# A minibinder for a nuclear transport factor 2 family protein

The target was a nuclear transport factor 2 family protein from a Chloroflexota bacterium.

Target sequence: MCYRRPAAGGPRVSPSVDDRLEILDLAARYNHAVDSGDHEGVAALFTEDGAIEATMTGTIAGRAAIADYIGSRPDGWQRRRHLNSNAIIEGVPGDEDAARLVLSLLVVSRREHVVPRLHGRYEDELRREDGEWRFARRRIIVDADGASGRRAEG

Starting binder sequence: NKKEKIKKQKDQMQFVLNMLENEPEVSKEDYEKLKKLFKKFLDNGGDDKDFLEFMKFLKKRVPKSVLLDILFPP

Folding the sequences together gives this model.
Amino acid sequence: MCYRRPAAGGPRVSPSVDDRLEILDLAARYNHAVDSGDHEGVAALFTEDGAIEATMTGTIAGRAAIADYIGSRPDGWQRRRHLNSNAIIEGVPGDEDAARLVLSLLVVSRREHVVPRLHGRYEDELRREDGEWRFARRRIIVDADGASGRRAEG
Amino acid sequence: NKKEKIKKQKDQMQFVLNMLENEPEVSKEDYEKLKKLFKKFLDNGGDDKDFLEFMKFLKKRVPKSVLLDILFPP
Repeated sequence: MCYRRPAAGGPRVSPSVDDRLEILDLAARYNHAVDSGDHEGVAALFTEDGAIEATMTGTIAGRAAIADYIGSRPDGWQRRRHLNSNAIIEGVPGDEDAARLVLSLLVVSRREHVVPRLHGRYEDELRREDGEWRFARRRIIVDADGASGRRAEG
Repeated sequence: NKKEKIKKQKDQMQFVLNMLENEPEVSKEDYEKLKKLFKKFLDNGGDDKDFLEFMKFLKKRVPKSVLLDILFPP
């Protein structure tokens, strides 16, 4: 049996300031590419064997599949803005080429007014590949818990 | 394996129903039909045909703007 030693008060593994800035840029580039319909640009932000995970799709692995996934949204993206906030960036002990990122996600669209479309978060595994930070896996978690108001009625 | 596939299909249909329950652009009639199709899938022990029927109805009746957020979250 092998226990991880509890490191109460031990140092937190944090990427360098430069790496943290590059990771934030990566997340921003994803959102701009998605919002502009640049599906190949989105796929390029993933490692070669990178993947998107979401409830309806499961795992979509590889850049070609990711580009197809993003490109299947011909009408939705031109009036949407993906907004991230509350970034948490953590390093991986013993691996300076790996990191984790968690972001709050709000997607808005414009019709007559700016309208919220979905709410959730990204949970990301990141890897430095060929000197650049990329998504190894992006888990897309859409909050679907609107049932609390409905529970009161039913 | 087959058990895992059925669990994933069940989770997917449940997720859709949760997303649509408060959606004003989906009629109550269409929402209730989706619930009936989910129940049919469950009653038949997770038949692929029932899952496909649910997905076909979803794609046919749910407005595209809503459907994109469910099927293809970016």

The site included a nonpolar patch around the target's Met56, Val142 and Ala144, a basic cluster of Arg80, Arg111 and Arg117, and a pocket lined by Tyr30, His82, Leu105, Tyr122 and Ile140. The binder's first helix lay on the patch, its fourth helix faced the arginines, and its Phe72-Pro73-Pro74 tail reached into the pocket.

All structures and binding changes were computed by a structure prediction model, and none was measured. Each candidate was compared with its parent, the best design up to that point.

## The fourth helix and the target's arginines

Mutating the binder's serine 65 to glutamate raised predicted affinity sharply. In the fourth helix, Ser65 had offered only a backbone hydrogen bond to the target's Arg117. Glu65 kept it, added a backbone hydrogen bond and a salt bridge to Arg80, and lay against Arg111. A longer, negative side chain probably suited this positive surface. The candidate became the parent.

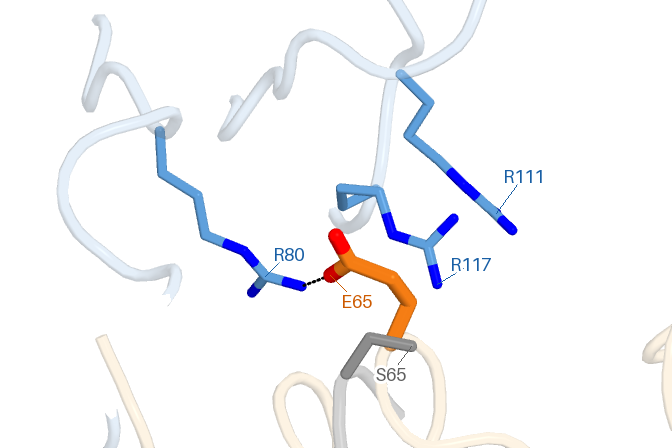
Serine 65 to glutamate near the target's Arg80, Arg111 and Arg117, with the old side chain gray, the new one orange and target residues blue. The close-ups each come from a single predicted structure, whose polar contacts are dashed; only those that persist from model to model count as bonds in the text.

Methionine 19 to glutamine, glutamate 65 to leucine and aspartate 69 to glutamate together scored far below the parent. The model could not place this binder reliably, so its contacts were unknown. In the parent, Met19 had covered the target's Val142 and Ala144, Glu65 had paired with Arg80, and Asp69 with Arg80 and Arg117. Losing an acid or a nonpolar contact could have contributed, but no mutation was isolated.

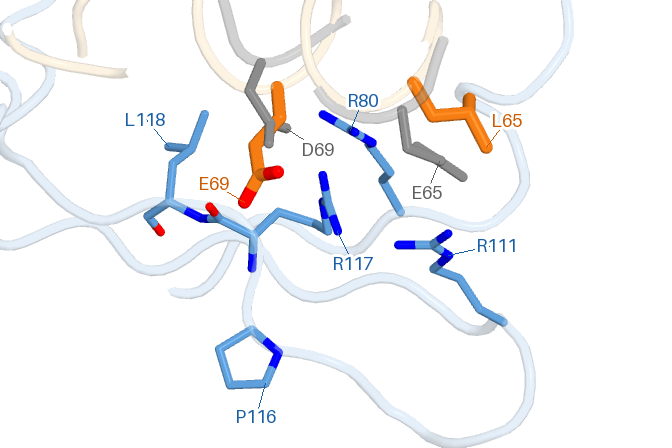
Glutamate 65 to leucine and aspartate 69 to glutamate, laid onto the parent's pose near the target's Arg80, Arg111 and Arg117.

## Around the target's Met56

Leucine 71 to phenylalanine was computed to be strongly unfavorable. Leu71, in the fourth helix, had only grazed the target's Met56, whereas the ring pressed against it and the new residue's backbone hydrogen-bonded to Thr57. However, the binder's Gln12 lost its hydrogen bond to Met56, Val16 lost contact with that residue, and Phe15 left the target's Val142. The extra bulk seemed to compete with the first helix.

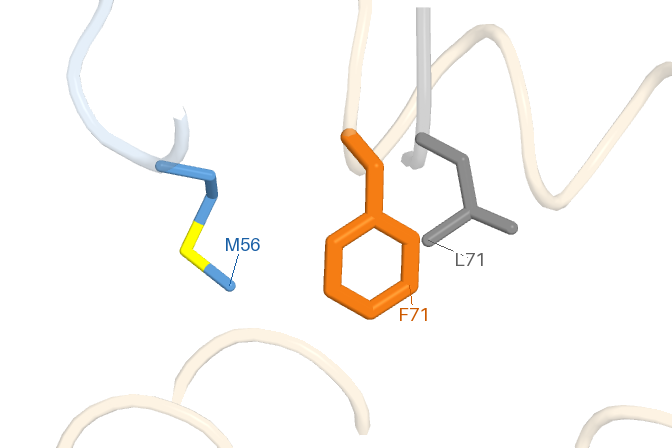
Leucine 71 to phenylalanine beside the target's Met56.

Predicted affinity fell steeply with phenylalanine 15 to tyrosine. From the first helix, Phe15 had spanned the target's Thr55, Met56 and Val142. Tyr15 retained only Met56, and the binder shifted on the target. The added hydroxyl may have been hard to accommodate on this largely nonpolar patch.

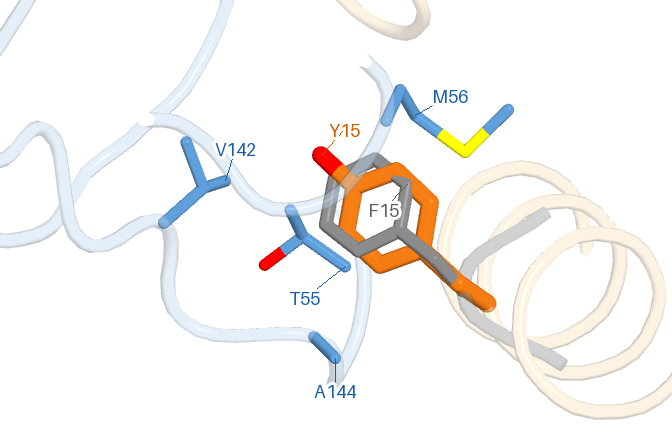
Phenylalanine 15 to tyrosine with the target's Thr55, Met56, Val142 and Ala144.

## The interface rim and the binder's Phe72

A candidate combining aspartate 11 to glutamate, glutamate 23 to asparagine and leucine 68 to glutamate scored above the parent and replaced it. Position 11 still only brushed the target's Thr55, and loop position 23 had no lasting contact in either form. In the fourth helix, Glu68 stayed against the target's Pro74 but lacked leucine's contact with Arg80. Elsewhere, the binder's Glu25 gained a salt bridge to the target's Arg117, and Gln12 a hydrogen bond to the Thr55 backbone. These may have helped, though credit could not be assigned to one mutation.

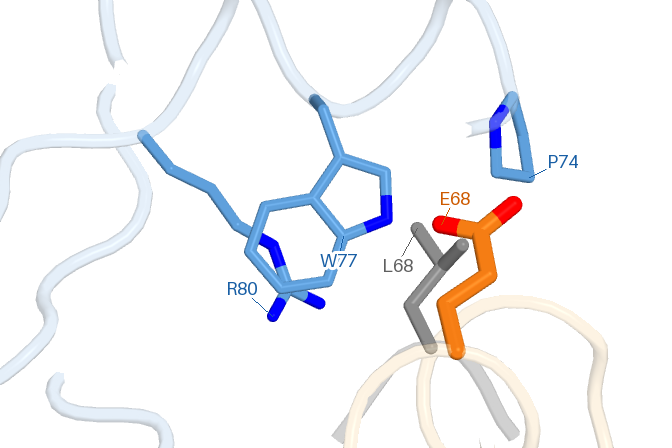
Leucine 68 to glutamate near the target's Pro74, Trp77 and Arg80.

With asparagine 22 to glutamine, valine 66 to isoleucine and phenylalanine 72 to valine, the binder was expected to be much weaker. Gln22 made glancing contact with the target's Gly149 to Arg151, and position 66 remained marginal to Arg117. Val72 held the target's Arg73 but no longer reached its Pro74, while the binder's terminal prolines lost contacts with Ile140 and Val142. A loosened tail was a plausible cause, although the mutations were not separated.

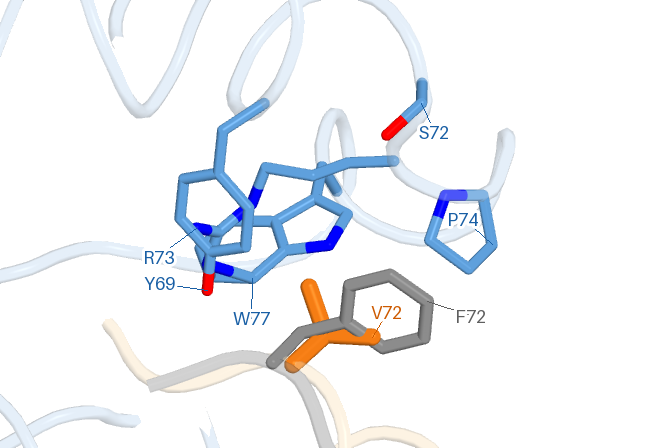
Phenylalanine 72 to valine near the target's Tyr69, Arg73 and Pro74.

Valine 62 to alanine was computed to be favorable and was carried forward. Neither side chain at this loop position touched the target consistently, so the contacts did not explain the gain.

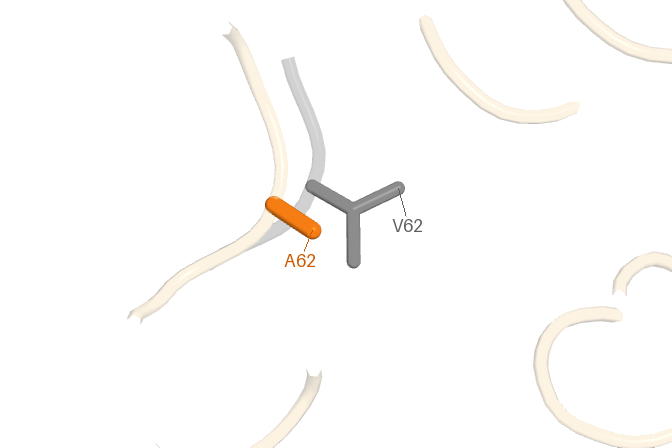
Valine 62 to alanine, with no target residue close enough to be drawn.

Predicted affinity was essentially unchanged by phenylalanine 72 to tyrosine, and the parent was kept. Like phenylalanine, Tyr72 rested on the target's Arg73 and Pro74, and it added a backbone hydrogen bond to Arg73. Either ring appeared to serve here, in contrast to position 15.

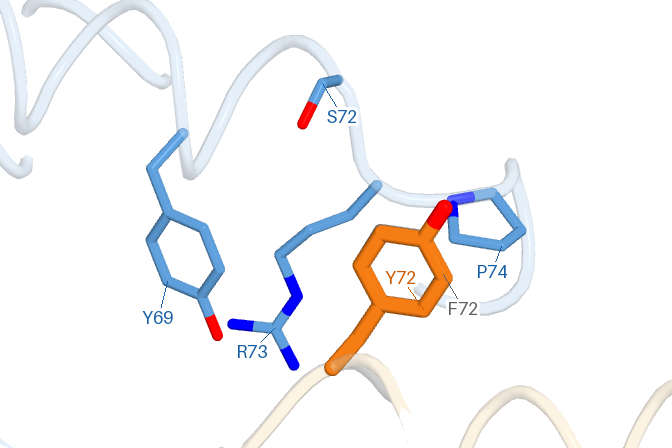
Phenylalanine 72 to tyrosine beside the target's Ser72, Arg73 and Pro74.

## The binder's Gln12 and peripheral positions

Glutamine 12 to phenylalanine scored far below the parent. In the first helix, the Gln12 amide had hydrogen-bonded to the backbone of the target's Thr55 and Met56. The ring still touched Met56 but could not form those bonds, and the binder's Val16 also lost contact with Met56.

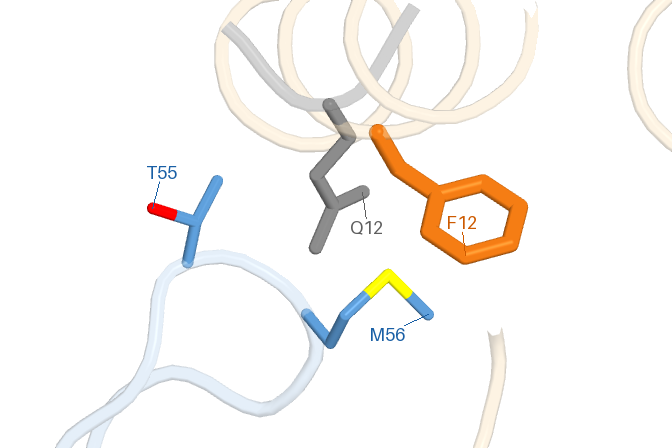
Glutamine 12 to phenylalanine at the target's Thr55 and Met56.

Glutamine 12 to tyrosine caused a large fall in predicted affinity as well. Its hydroxyl did not restore the hydrogen bonds, and the binder's Val16 and Ile70 both came away from the target's Met56. Both aromatic results suggested that this backbone needed a slim polar partner more than additional nonpolar surface.

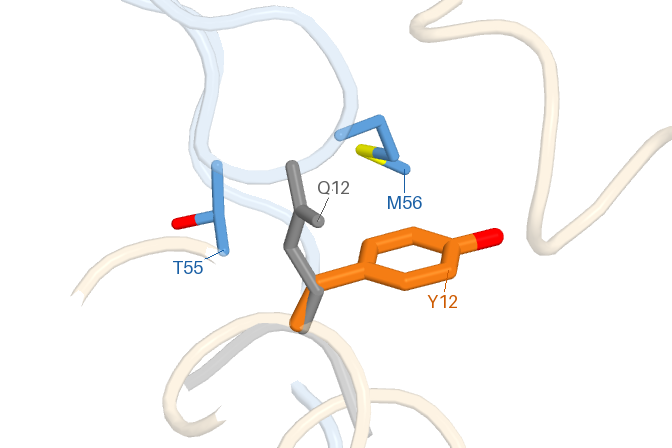
Glutamine 12 to tyrosine at the target's Thr55 and Met56.

Lysine 64 to arginine scored about level with the parent and was not adopted. Lys64, in the fourth helix, had skimmed the target's Pro74, and Arg64 found no regular partner. The mutation preserved the charge at a position with little apparent role in the interface.

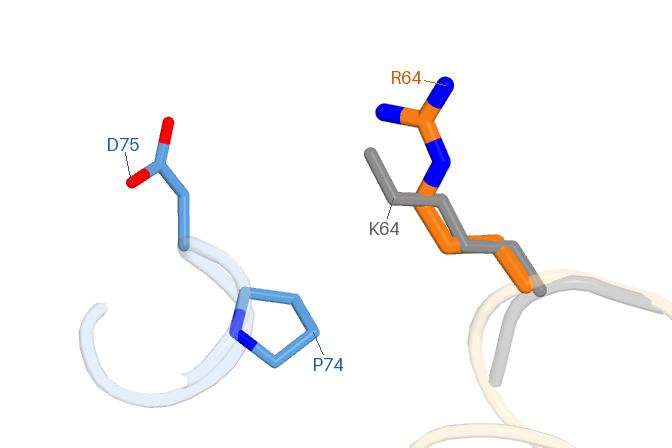
Lysine 64 to arginine near the target's Pro74 and Asp75.

Reverting glutamate 11 to aspartate was computed to be neutral, so Glu11 stayed. Either acid made only slight contact with the target's Thr55. This suggested that position 11 had contributed little to the earlier triple mutant's gain.

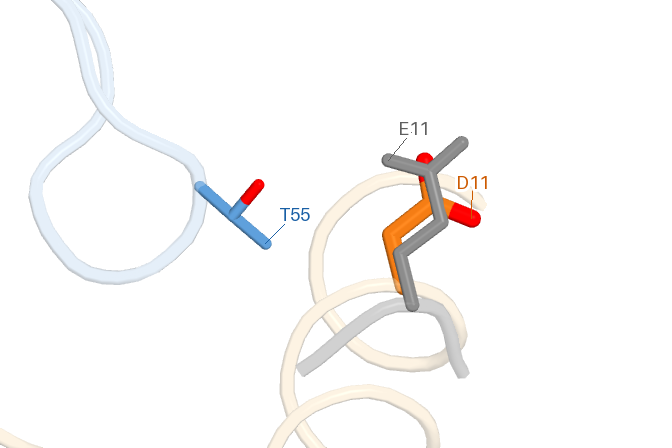
Glutamate 11 to aspartate near the target's Thr55.

## The tail and its neighbors

Methionine 19 to histidine, proline 73 to tyrosine and proline 74 to tyrosine together were expected to give a much weaker binder. His19 lost methionine's contact with the target's Val142 and only grazed Ala144. The binder's Pro74 had nestled among the target's His82, Leu105, Val107, Leu118, Ile140 and Val142. Tyr74 kept the backbone hydrogen bonds to Tyr30 and Tyr122, but its ring lay against the target's Val34, Tyr69, Ile70 and Arg73 instead. Tyr73 reached the target's Thr55 and Met56 but lost proline's backbone hydrogen bond to Tyr69. The whole binder shifted, perhaps because the pocket better suited compact residues, though the three effects could not be separated.

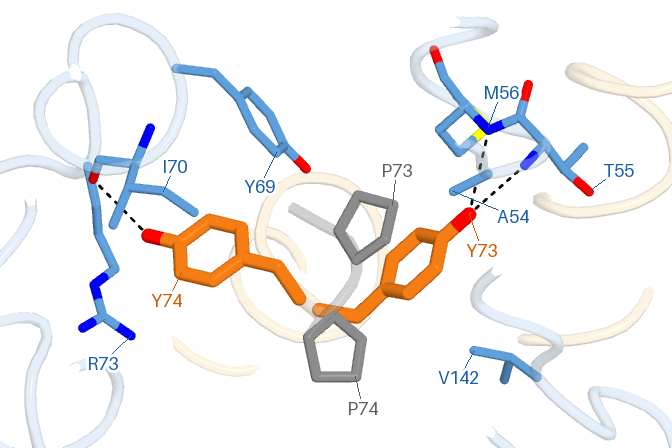
Prolines 73 and 74 to tyrosine among the target's Met56, Tyr69, Arg73 and Val142.

Isoleucine 70 to valine made little difference to predicted affinity and was not retained. The shorter fourth-helix side chain nearly lost contact with the target's Met56, while the binder's Pro73 gained it, possibly compensating.

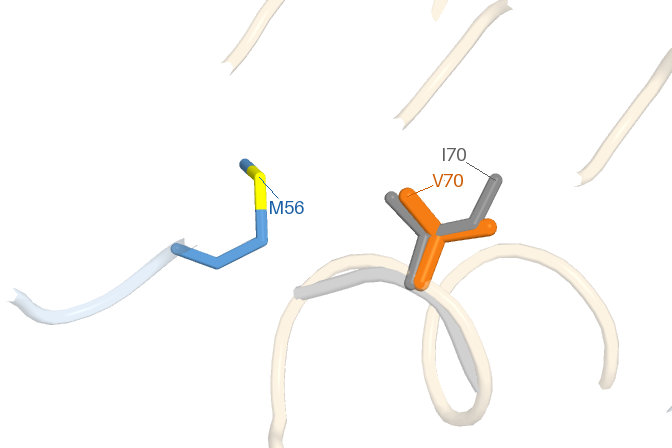
Isoleucine 70 to valine beside the target's Met56.

Phenylalanine 72 to aspartate lowered predicted affinity. Asp72 touched the target's Trp77 in place of Arg73 and Pro74, and the binder's Pro73 lost its backbone hydrogen bond to the target's Tyr69. No salt bridge formed with Arg73. Taken with the tyrosine and valine candidates, this suggested that a broad ring mattered more here than charge.

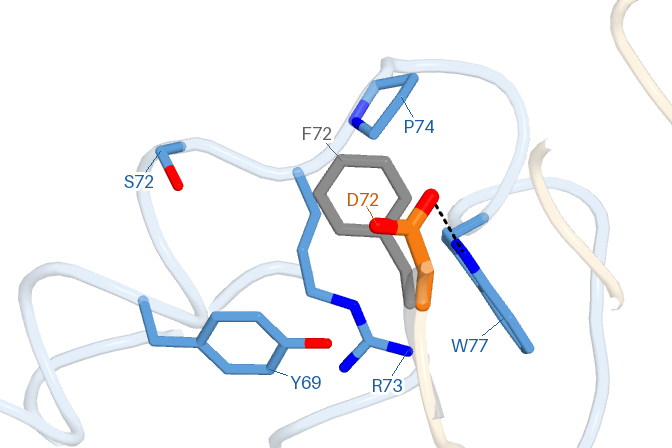
Phenylalanine 72 to aspartate near the target's Arg73, Pro74 and Trp77.

## Acids facing the basic cluster

Aspartate 69 to isoleucine was computed to be highly unfavorable. The new fourth-helix side chain still lay against the target's Arg117 and Leu118, but the salt bridges to Arg80 and Arg117 were gone. The binder's Glu65 also lost a hydrogen bond to the target's Ser109. Nonpolar contact apparently could not replace charge pairing.

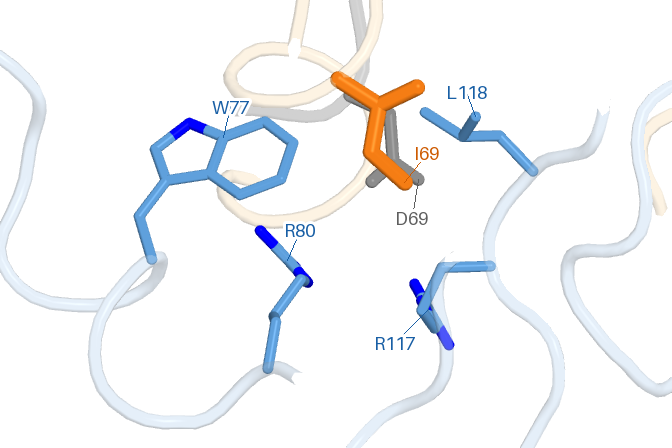
Aspartate 69 to isoleucine among the target's Arg80, Arg117 and Leu118.

Glutamate 25 to aspartate scored below the parent. From its loop, Glu25 had formed salt bridges with the target's Arg111 and Arg117, whereas Asp25 held neither. The binder's Glu65 also lost its bonds to Arg80 and Ser109. With the charge unchanged, the side chain was probably too short by one methylene.

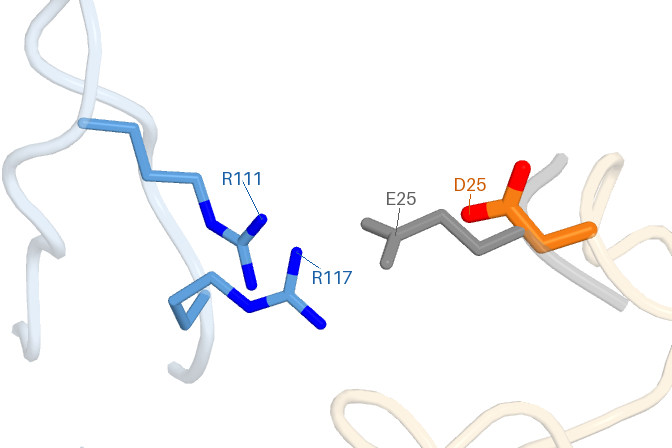
Glutamate 25 to aspartate near the target's Arg111 and Arg117.

Predicted affinity dropped sharply with aspartate 69 to tyrosine. Tyr69 hydrogen-bonded to the target's Arg80 and touched Arg117 and Ala147, but it could not form aspartate's salt bridges, and the binder's Glu65 lost its own to Arg80. As with isoleucine, a neutral residue seemed a poor substitute between these arginines.

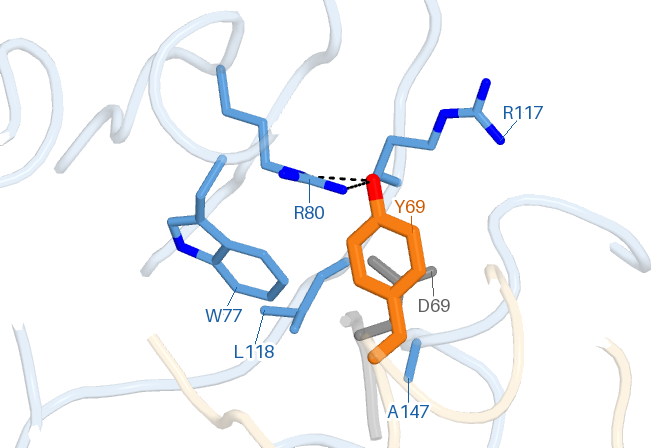
Aspartate 69 to tyrosine among the target's Arg80, Arg117 and Ala147.

## The overall interface

The best design carried aspartate 11 to glutamate, glutamate 23 to asparagine, valine 62 to alanine, serine 65 to glutamate and leucine 68 to glutamate. It was expected to be a much stronger binder than the starting design, and its interface was modelled with confidence.

Final binder sequence: NKKEKIKKQKEQMQFVLNMLENNPEVSKEDYEKLKKLFKKFLDNGGDDKDFLEFMKFLKKRAPKEVLEDILFPP

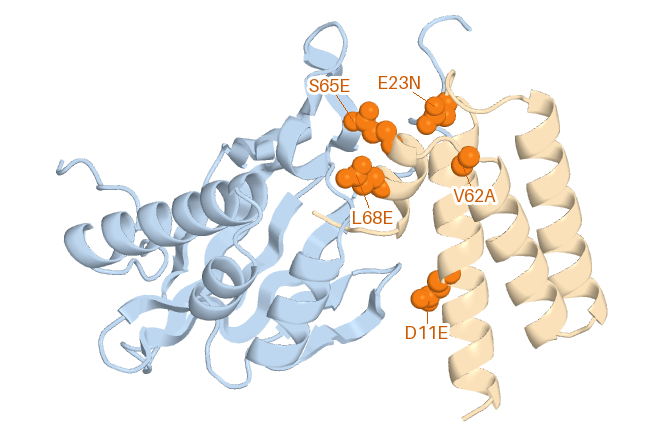
The final complex, with the target pale blue, the binder pale orange and side chains that differ from the start shown as orange spheres.

The predictions favored acids with the right reach toward the target's Arg80, Arg111 and Arg117: glutamate at binder positions 25 and 65, and aspartate at 69. Shortening the acid at 25 or making 69 neutral was unfavorable.

Around the target's Thr55 and Met56, they favored the binder's Gln12 for hydrogen bonds to the target backbone and Phe15 for nonpolar contact, with Val16 and Met19 completing the patch. Aromatics at 12, tyrosine at 15 and phenylalanine at 71 were the mutations to avoid, even where they made new contacts.

In the binder's tail, the predictions favored phenylalanine or tyrosine at 72 over aspartate. They also supported keeping compact prolines at 73 and 74 in the pocket, although these, like Met19, were changed only alongside other residues. Binder positions 11, 64 and 70 tolerated conservative mutations with little predicted effect.